User: What stands out at this site is an aspartate on one of the target's strands, which an arginine near the binder's tail end meets with its opposite charge. The target is the putative ABC transport system ATP-binding protein from Microbacteriaceae.
Target sequence: MFQQFFLNPNASVLENVVLPLKIAGVGARERKARGIAVLAQLELDDKARNKAIDLSGGQKQRVVIARALVNNPKVIFADEPTGNLDSATGRLVEDMLFTLNKEHGITLVIVTHDTELAARCDRQMFIRDGREVRSLDNQGAAA
Starting binder: EELSPEEEIELALKLFLEALENGDAPEWDPEGKALKYAKDPEVREAVKKVMKKIAKAVKKKKELKISWRVAKN

Folding the sequences together gives this model.
């Protein structure tokens, strides 16, 4: 649940997004510019100065995605990316993730119990007790 | 000649599962053995996160479903 919202609640949205750049030693002017650009891509640039605690769950998830994007990655790992969102908001977040895959050349690696979300991916690996299992129980069904 | 990101992910996870089956603890050397053929640093980081999820699921006796969709460029 709260694993998908690793945000500093009292820091601004922008401060949360640019943290990877700050750790990498990127200067303040460039961090701000890149952070705003990524937030605009996710339609959150108008919230850049808001505290993360003031955002909705869907907006918080988009901030987490923006933080993952700020270093221009080729691969994004998403752990239950819609697990605590209502179905409508979850659908929006899913569509953003698959837009990143389709239009921005980003490989998605997703851990989820949501069978519809998993079925939108190309490959599924099922693991029980530390072993790969076949998709023999309804897991192979894209439902 | 190079492994695709999909092949790197799958091979690394299979090697990790092999290590778990052989009694190697996940914290002993997961990056050294499982990541031998994962050359892309971003693939390596994503796989490390998946390996952590697998190790946690084993302790809790839970099943996992891991899915990926490879970038088309």
Which residues are these, and what surrounds them?

Model: The aspartate is the target's Asp122, and the arginine is the binder's Arg69. Arg69 also hydrogen-bonds to target residues Asn101, Leu108 and Arg120. It belongs to a binder strand, residues 64 to 69, that pairs backbone to backbone with target strands around Leu108 to Thr112 and Asp122 to Ile127. Two binder helices flank that strand. The first offers Glu10 to target Arg123 and Lys14 to target Glu132; the second sets Glu42 against target residues Pro73, Lys74 and Val75. One caution: the structures and the binding verdicts here all come from computation, and none has been measured.

User: Start with the binder's strand. What does the edit leucine 64 to threonine do?

Model: It is predicted to impair binding. The backbone hydrogen bonds with target Ile127 survive, but elsewhere Arg69 no longer rests against Asp122, and Ala71 loses its backbone hydrogen bond to target Thr107. Threonine is smaller and more polar than leucine, which probably suits this greasy stretch less well. The working design is unchanged.

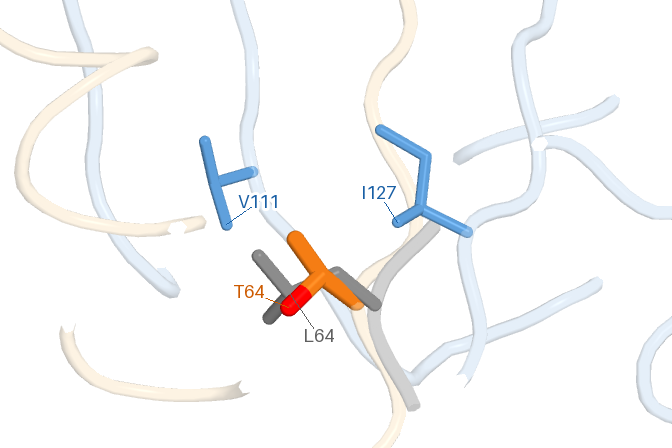
Leucine 64 to threonine near target residues Val111 and Ile127, with the old side chain gray, the new one orange and the target's residues blue. The close-ups each come from a single predicted structure, whose polar contacts are dashed; the text goes by what most predictions agree on, which may be fewer bonds.

User: On the second helix, what about lysine 49 to tryptophan?

Model: This mutant is a poorer predicted binder, even though it touches more of the target. Lys49 lies against target Phe77; Trp49 reaches Phe77, Asp79 and Val111, and the binder's Ala46 meets Phe77 too. Meanwhile Glu42 loses its contact and hydrogen bond with target Val75. Perhaps the large ring gains its contacts at Glu42's expense. Lys49 stays.

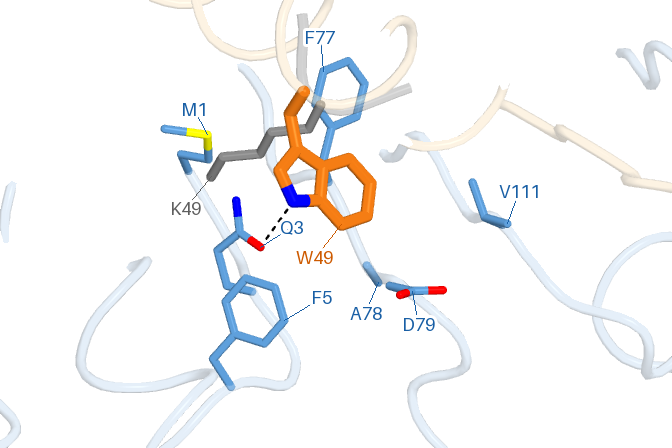
Lysine 49 to tryptophan, shown with target residues Met1, Phe77, Asp79 and Val111.

User: Alanine 71 sits in the loop after the strand. What happens with alanine 71 to leucine?

Model: Predicted affinity is lower. Ala71 nestles against target residues Gly105 and Ile106, and its backbone hydrogen-bonds to Thr107. Leu71 keeps Gly105 and picks up Lys102, but loses Ile106 and the hydrogen bond. The likely reason is size: the longer side chain seems not to fit as closely. The working design keeps alanine.

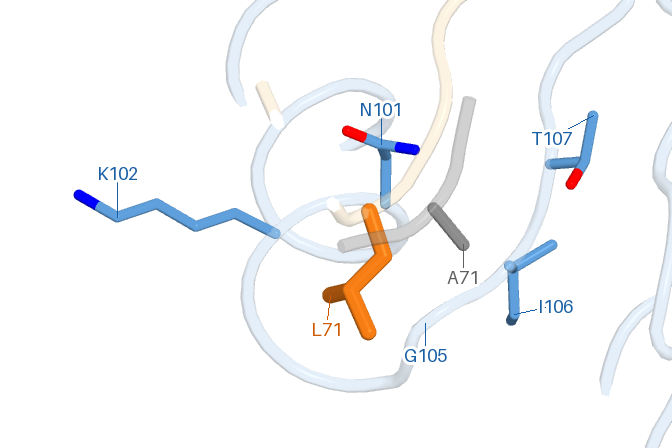
Alanine 71 to leucine beside target residues Lys102, Gly105, Ile106 and Thr107.

User: And alanine 71 to phenylalanine, at the same spot?

Model: The modelled interaction gets weaker here as well. Of the alanine's contacts, only the one with target Gly105 remains; Ile106 and the hydrogen bond to Thr107 are both gone. Bulk is again the plausible culprit, now in aromatic form. Alanine 71 is retained.

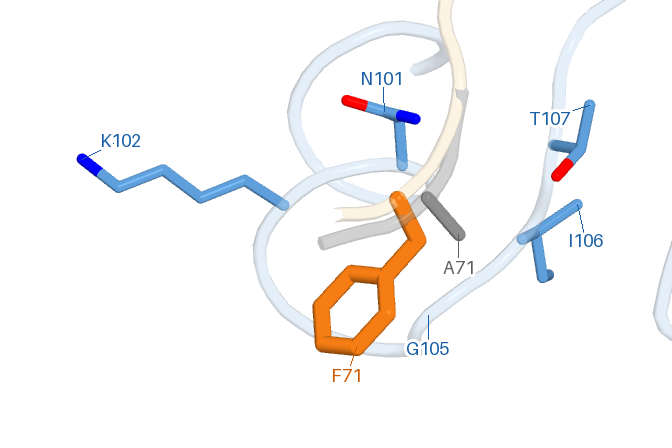
Alanine 71 to phenylalanine beside target residues Gly105, Ile106 and Thr107.

User: Back on the second helix, consider glutamate 42 to lysine.

Model: This one is a far poorer predicted binder. Glu42 lies along target residues Pro73, Lys74 and Val75, and its side chain hydrogen-bonds to the backbone of the last two. The model cannot place the mutant reliably, so there are no new contacts to read. A positive charge next to target Lys74 is a reasonable suspect. The edit is dropped.

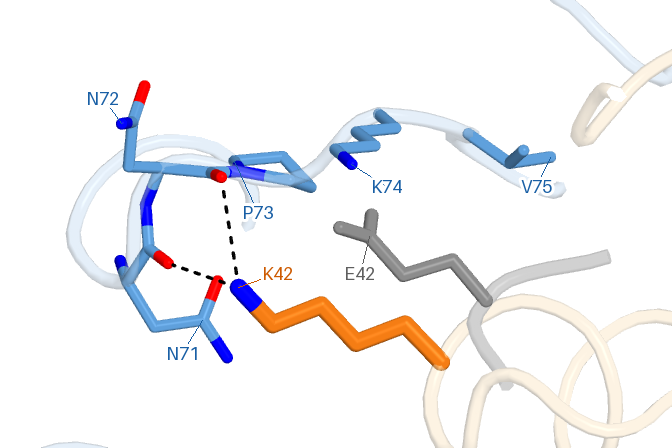
Glutamate 42 to lysine, with target residues Pro73, Lys74 and Val75.

User: On the first helix, what does lysine 14 to threonine do?

Model: The mutant is predicted to bind less well. Lys14 forms a salt bridge with target Glu132, whereas Thr14 only grazes target Met125. Elsewhere, the binder's Glu63 gains a contact with target Leu136. Threonine is short and uncharged, so the lost charge pairing probably matters. Lysine 14 remains.

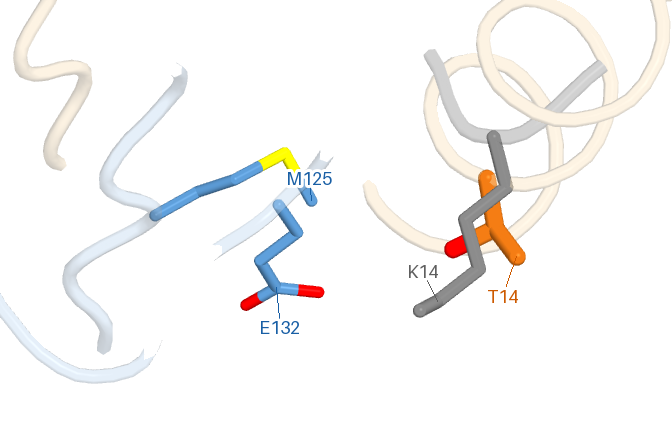
Lysine 14 to threonine near target residues Met125 and Glu132.

User: Now a double mutant: lysine 14 to histidine, with aspartate 40 to glutamate in the loop before the second helix.

Model: Together, the two edits lower predicted affinity. His14 leans on target Met125 and hydrogen-bonds to Glu132, in place of lysine's salt bridge. Glu40 keeps the negative charge of Asp40 but only brushes target Lys74, where the aspartate had a salt bridge. Each edit gives up a salt bridge, so the loss can't be assigned to one of them. Neither is adopted.

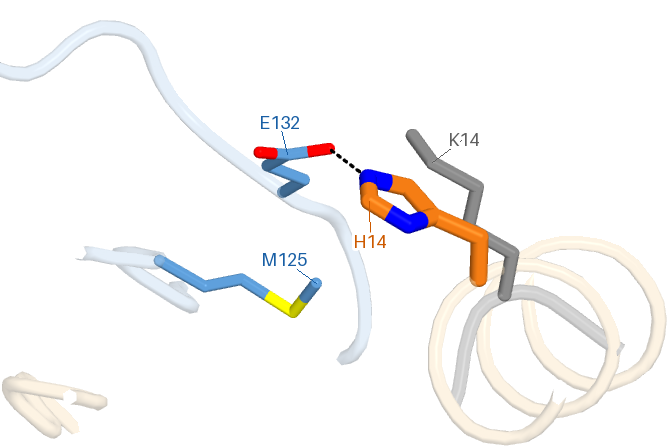
Lysine 14 to histidine near target residues Met125 and Glu132.

User: What if the change at position 42 is gentler, glutamate 42 to glutamine?

Model: It still makes a poorer predicted binder, though without the large drop seen for lysine. Gln42 holds on to target Pro73 and a hydrogen bond to the backbone of Lys74, but loses Val75. A new salt bridge between the binder's Lys72 and target Asp122 doesn't make up for it. Glutamine is close to glutamate in size, so the missing negative charge may be what counts. Glutamate stays.

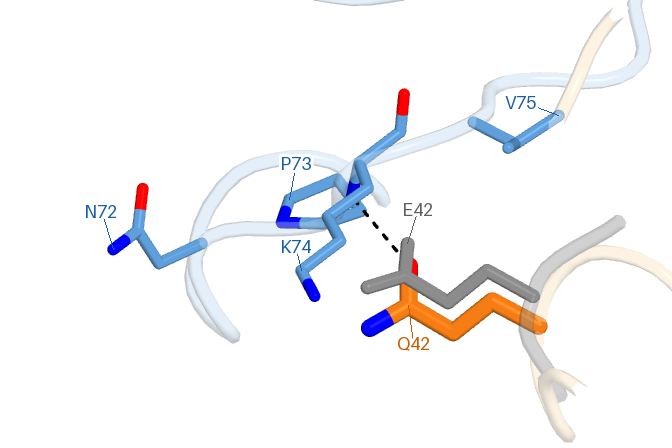
Glutamate 42 to glutamine, with target residues Pro73, Lys74 and Val75.

User: Next, a pair: lysine 61 to leucine in the loop before the strand, and arginine 69 to leucine within it.

Model: Binding is predicted to be far weaker. Lys61 has no steady contact to lose, while Arg69 has its salt bridge with target Asp122, its hydrogen bonds, and contacts with Phe98, Asn101 and Cys121. Leucine can supply neither the charge nor the side-chain hydrogen bonds. That points towards position 69, but the edits came together and the model finds no dependable placement for the mutant. Both are rejected.

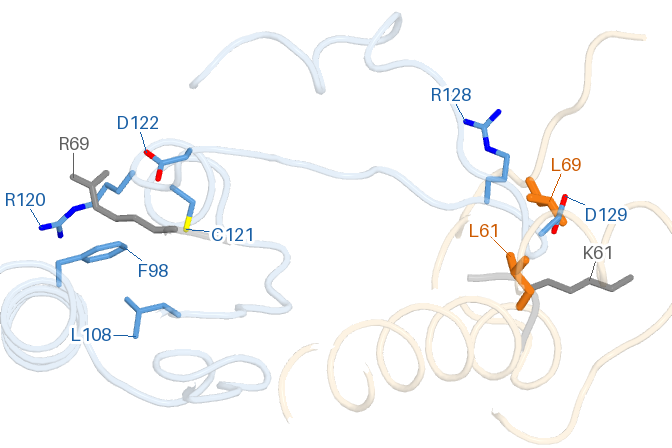
Lysine 61 to leucine and arginine 69 to leucine, laid onto the earlier design's pose, near target residues Phe98, Arg120 and Asp122.

User: In the middle of the strand, what does isoleucine 66 to valine do?

Model: This mutant is a better predicted binder. The backbone hydrogen bonds with target Met125 are kept, and the only listed change is a loss: Ile66 touches target Ile127, and Val66 does not. The contacts therefore don't explain the gain. Valine is slightly smaller and just as greasy, so a closer fit is possible but unproven. Valine 66 joins the working design.

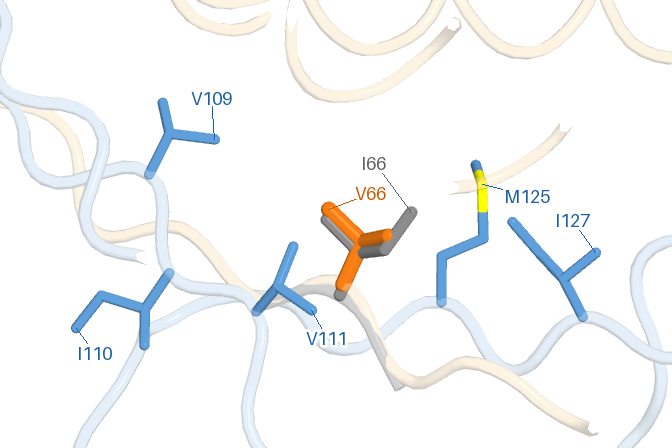
Isoleucine 66 to valine among target residues Val109, Met125 and Ile127.

User: With valine 66 in place, what about tryptophan 68 to methionine?

Model: Predicted affinity falls. Trp68 spans target residues Val109, Arg123 and Met125; Met68 keeps only Val109, along with the backbone hydrogen bonds to Asp122 and Arg123. Contacts from Glu42 to Val75 and from Arg69 to Asp122 also disappear. Methionine is greasy but lacks the broad aromatic ring, which probably explains the lost coverage. Tryptophan stays.

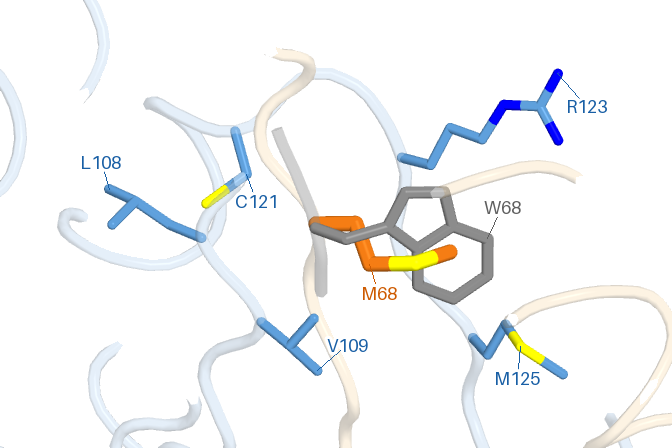
Tryptophan 68 to methionine, with target residues Val109, Arg123 and Met125.

User: And tryptophan 68 to glutamate?

Model: The modelled interaction gets much weaker. The backbone hydrogen bonds to target Asp122 and Arg123 remain, but the side chain touches neither Val109 nor Met125. The binder's Glu6 gains a salt bridge with Arg123, and this is not enough to compensate. A charged side chain is likely a poor replacement for a large aromatic one beside valine and methionine. The edit is discarded.

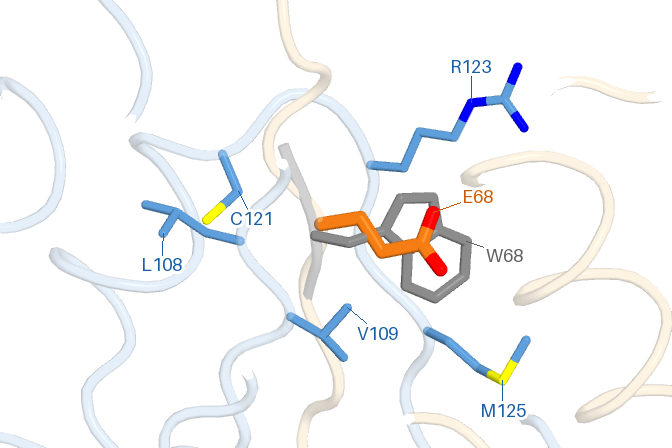
Tryptophan 68 to glutamate, with target residues Val109, Arg123 and Met125.

User: On the second helix, try isoleucine 54 to threonine.

Model: That is predicted to impair binding. Thr54 still meets target Ile127, just as Ile54 does, and the other listed change is that Lys49 loses touch with target Met1. Threonine is smaller and more polar, so its contact with an isoleucine is probably worth less. Isoleucine 54 is kept.

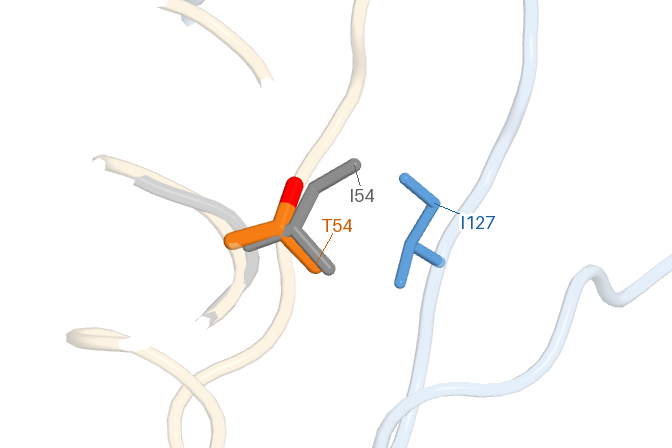
Isoleucine 54 to threonine beside target residue Ile127.

User: Position 42 again, this time glutamate 42 to methionine?

Model: It is a far poorer predicted binder. Met42 still lies against target Pro73 and Lys74, but Val75 and both hydrogen bonds to the target's backbone are lost. On the first helix, Leu17 also comes away from target Gly130. Methionine has no charge and can't replace those hydrogen bonds, which is the likely reason. The working design holds on to glutamate.

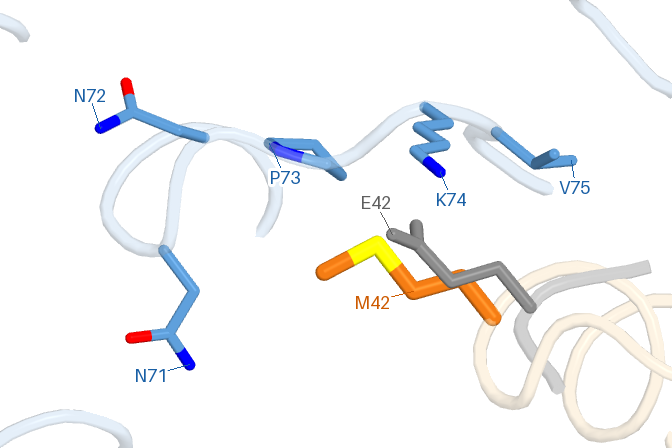
Glutamate 42 to methionine, with target residues Pro73, Lys74 and Val75.

User: Another double mutant: leucine 17 to glycine on the first helix and leucine 64 to tyrosine on the strand.

Model: The pair gives a poorer predicted binder. Leu17 covers target residues Ile127, Gly130 and Glu132, while Gly17, with no side chain, grazes Met125 and Glu132. Tyr64 keeps leucine's contact with Val111 and adds Glu80 and Thr112. The binder's Glu21 also loses its salt bridge with target Arg131. The glycine's lost contacts are a plausible cause, but nothing separates the two edits. Both are set aside.

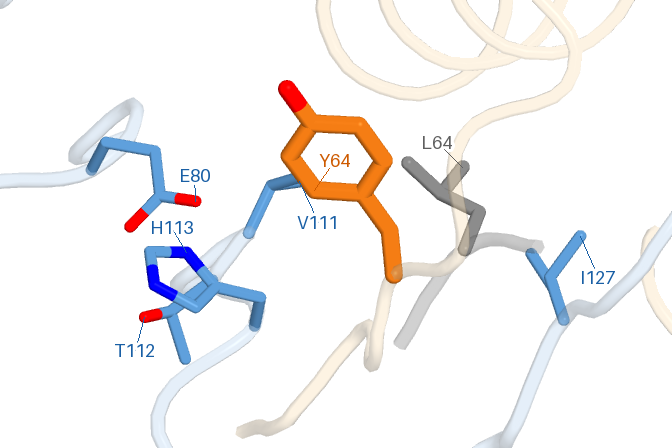
Leucine 64 to tyrosine near target residues Glu80, Val111, Thr112 and Ile127.

User: What does lysine 65 to leucine do, one step along the strand?

Model: Binding is predicted to improve. Lys65 hydrogen-bonds to target Thr115 and lies against Phe126. Leu65 gives up that hydrogen bond but touches Thr115, Ala118, Gln124 and Phe126, and its backbone pairs with Thr112. The binder's Ser67 also gains a hydrogen bond to the backbone of target Ile110. A greasy side chain probably suits Ala118 and Phe126 better than a charged one. Leucine 65 is carried forward.

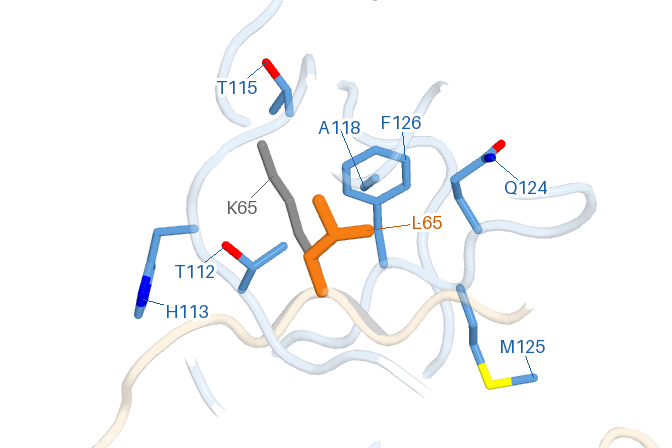
Lysine 65 to leucine among target residues Thr112, Thr115, Ala118, Gln124 and Phe126.

User: With that in place, how does lysine 14 to phenylalanine fare?

Model: Predicted affinity is lower. In the current model Lys14 sits near target Arg123, a like charge, so removing it might look helpful. Yet Phe14 finds no steady contact at all, and the listed contacts don't fully account for the drop. Lysine 14 stays.

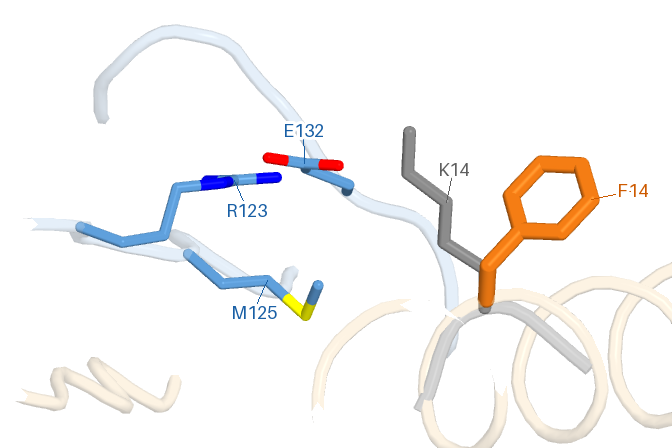
Lysine 14 to phenylalanine near target residues Arg123, Met125 and Glu132.

User: Consider two edits at once: valine 50 to alanine on the second helix and serine 67 to glycine on the strand.

Model: The combination is a better predicted binder. Ala50 only skims target Phe77, Val109 and Val111, where Val50 sat firmly on Phe77. Gly67 keeps the backbone pairing with Ile110 but loses serine's side-chain contacts. In exchange, Lys14 moves onto Met125 and away from Arg123, and Lys53 reaches Val111. Smaller side chains may let the binder settle differently, though the model doesn't show which edit helps. Both enter the working design.

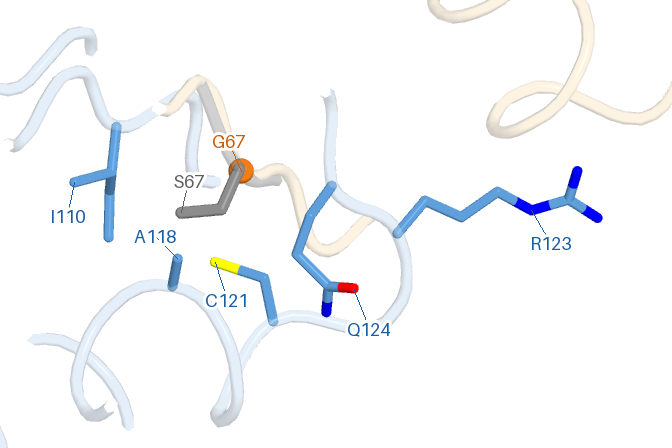
Serine 67 to glycine, with target residues Ile110, Ala118, Cys121 and Gln124.

User: And leucine 65 to isoleucine, on top of those?

Model: Predicted affinity is essentially unchanged. Ile65 keeps the backbone pairing with target Thr112 and leucine's contacts with Thr112, His113, Thr115, Ala118 and Phe126, adding only Leu136. The two side chains are equally greasy and the same size, which fits the tie. The working design keeps leucine.

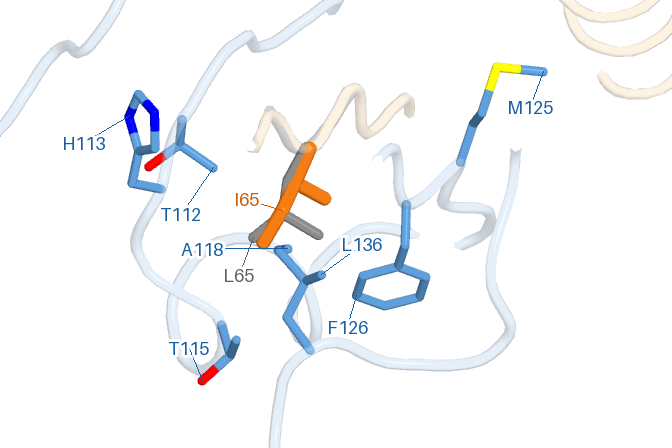
Leucine 65 to isoleucine among target residues Thr115, Ala118, Phe126 and Leu136.

User: Which design comes out best overall?

Model: The one carrying valine 66, leucine 65, alanine 50 and glycine 67. It is predicted to bind far better than the starting design.
Final binder: EELSPEEEIELALKLFLEALENGDAPEWDPEGKALKYAKDPEVREAVKKAMKKIAKAVKKKKELLVGWRVAKN

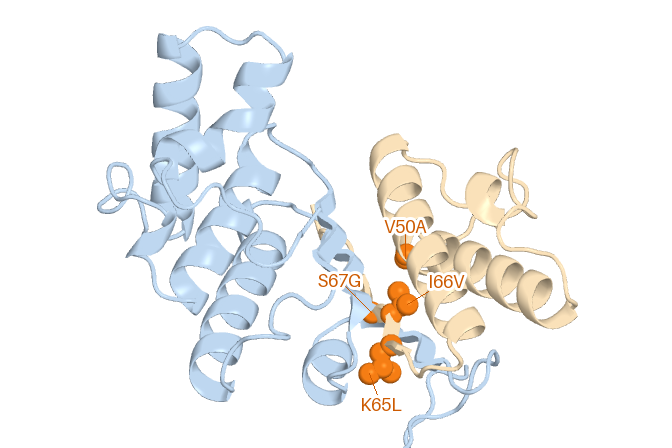
The whole final complex, with the target pale blue, the binder pale orange, and the side chains that differ from the start as orange spheres.

User: So what does this target want from a binder?

Model: The predictions favor a strand that pairs with the target's own strands, with a suitable side chain at each position. Position 68 wants tryptophan's broad ring over Val109, Arg123 and Met125; methionine is worse and glutamate much worse. Position 65 wants a greasy side chain, leucine or isoleucine, against Ala118 and Phe126. Position 66 prefers valine to isoleucine, and 64 prefers leucine to threonine. Arginine 69 looks important for Asp122, though it was only changed alongside Lys61.

On the helices, position 42 wants glutamate beside Lys74: glutamine costs something, lysine and methionine a great deal. Lysine 14 does better than threonine or phenylalanine, and isoleucine 54 better than threonine. Alanine 50 and glycine 67 are favored as a pair, with their separate shares unknown.

What to avoid is bulk at position 71, where alanine fits close to Gly105 and Ile106, and tryptophan at 49, where extra contacts bring no predicted gain. Also avoid a positive charge at 42 or a negative one at 68. A longer contact list alone is not a reliable guide here.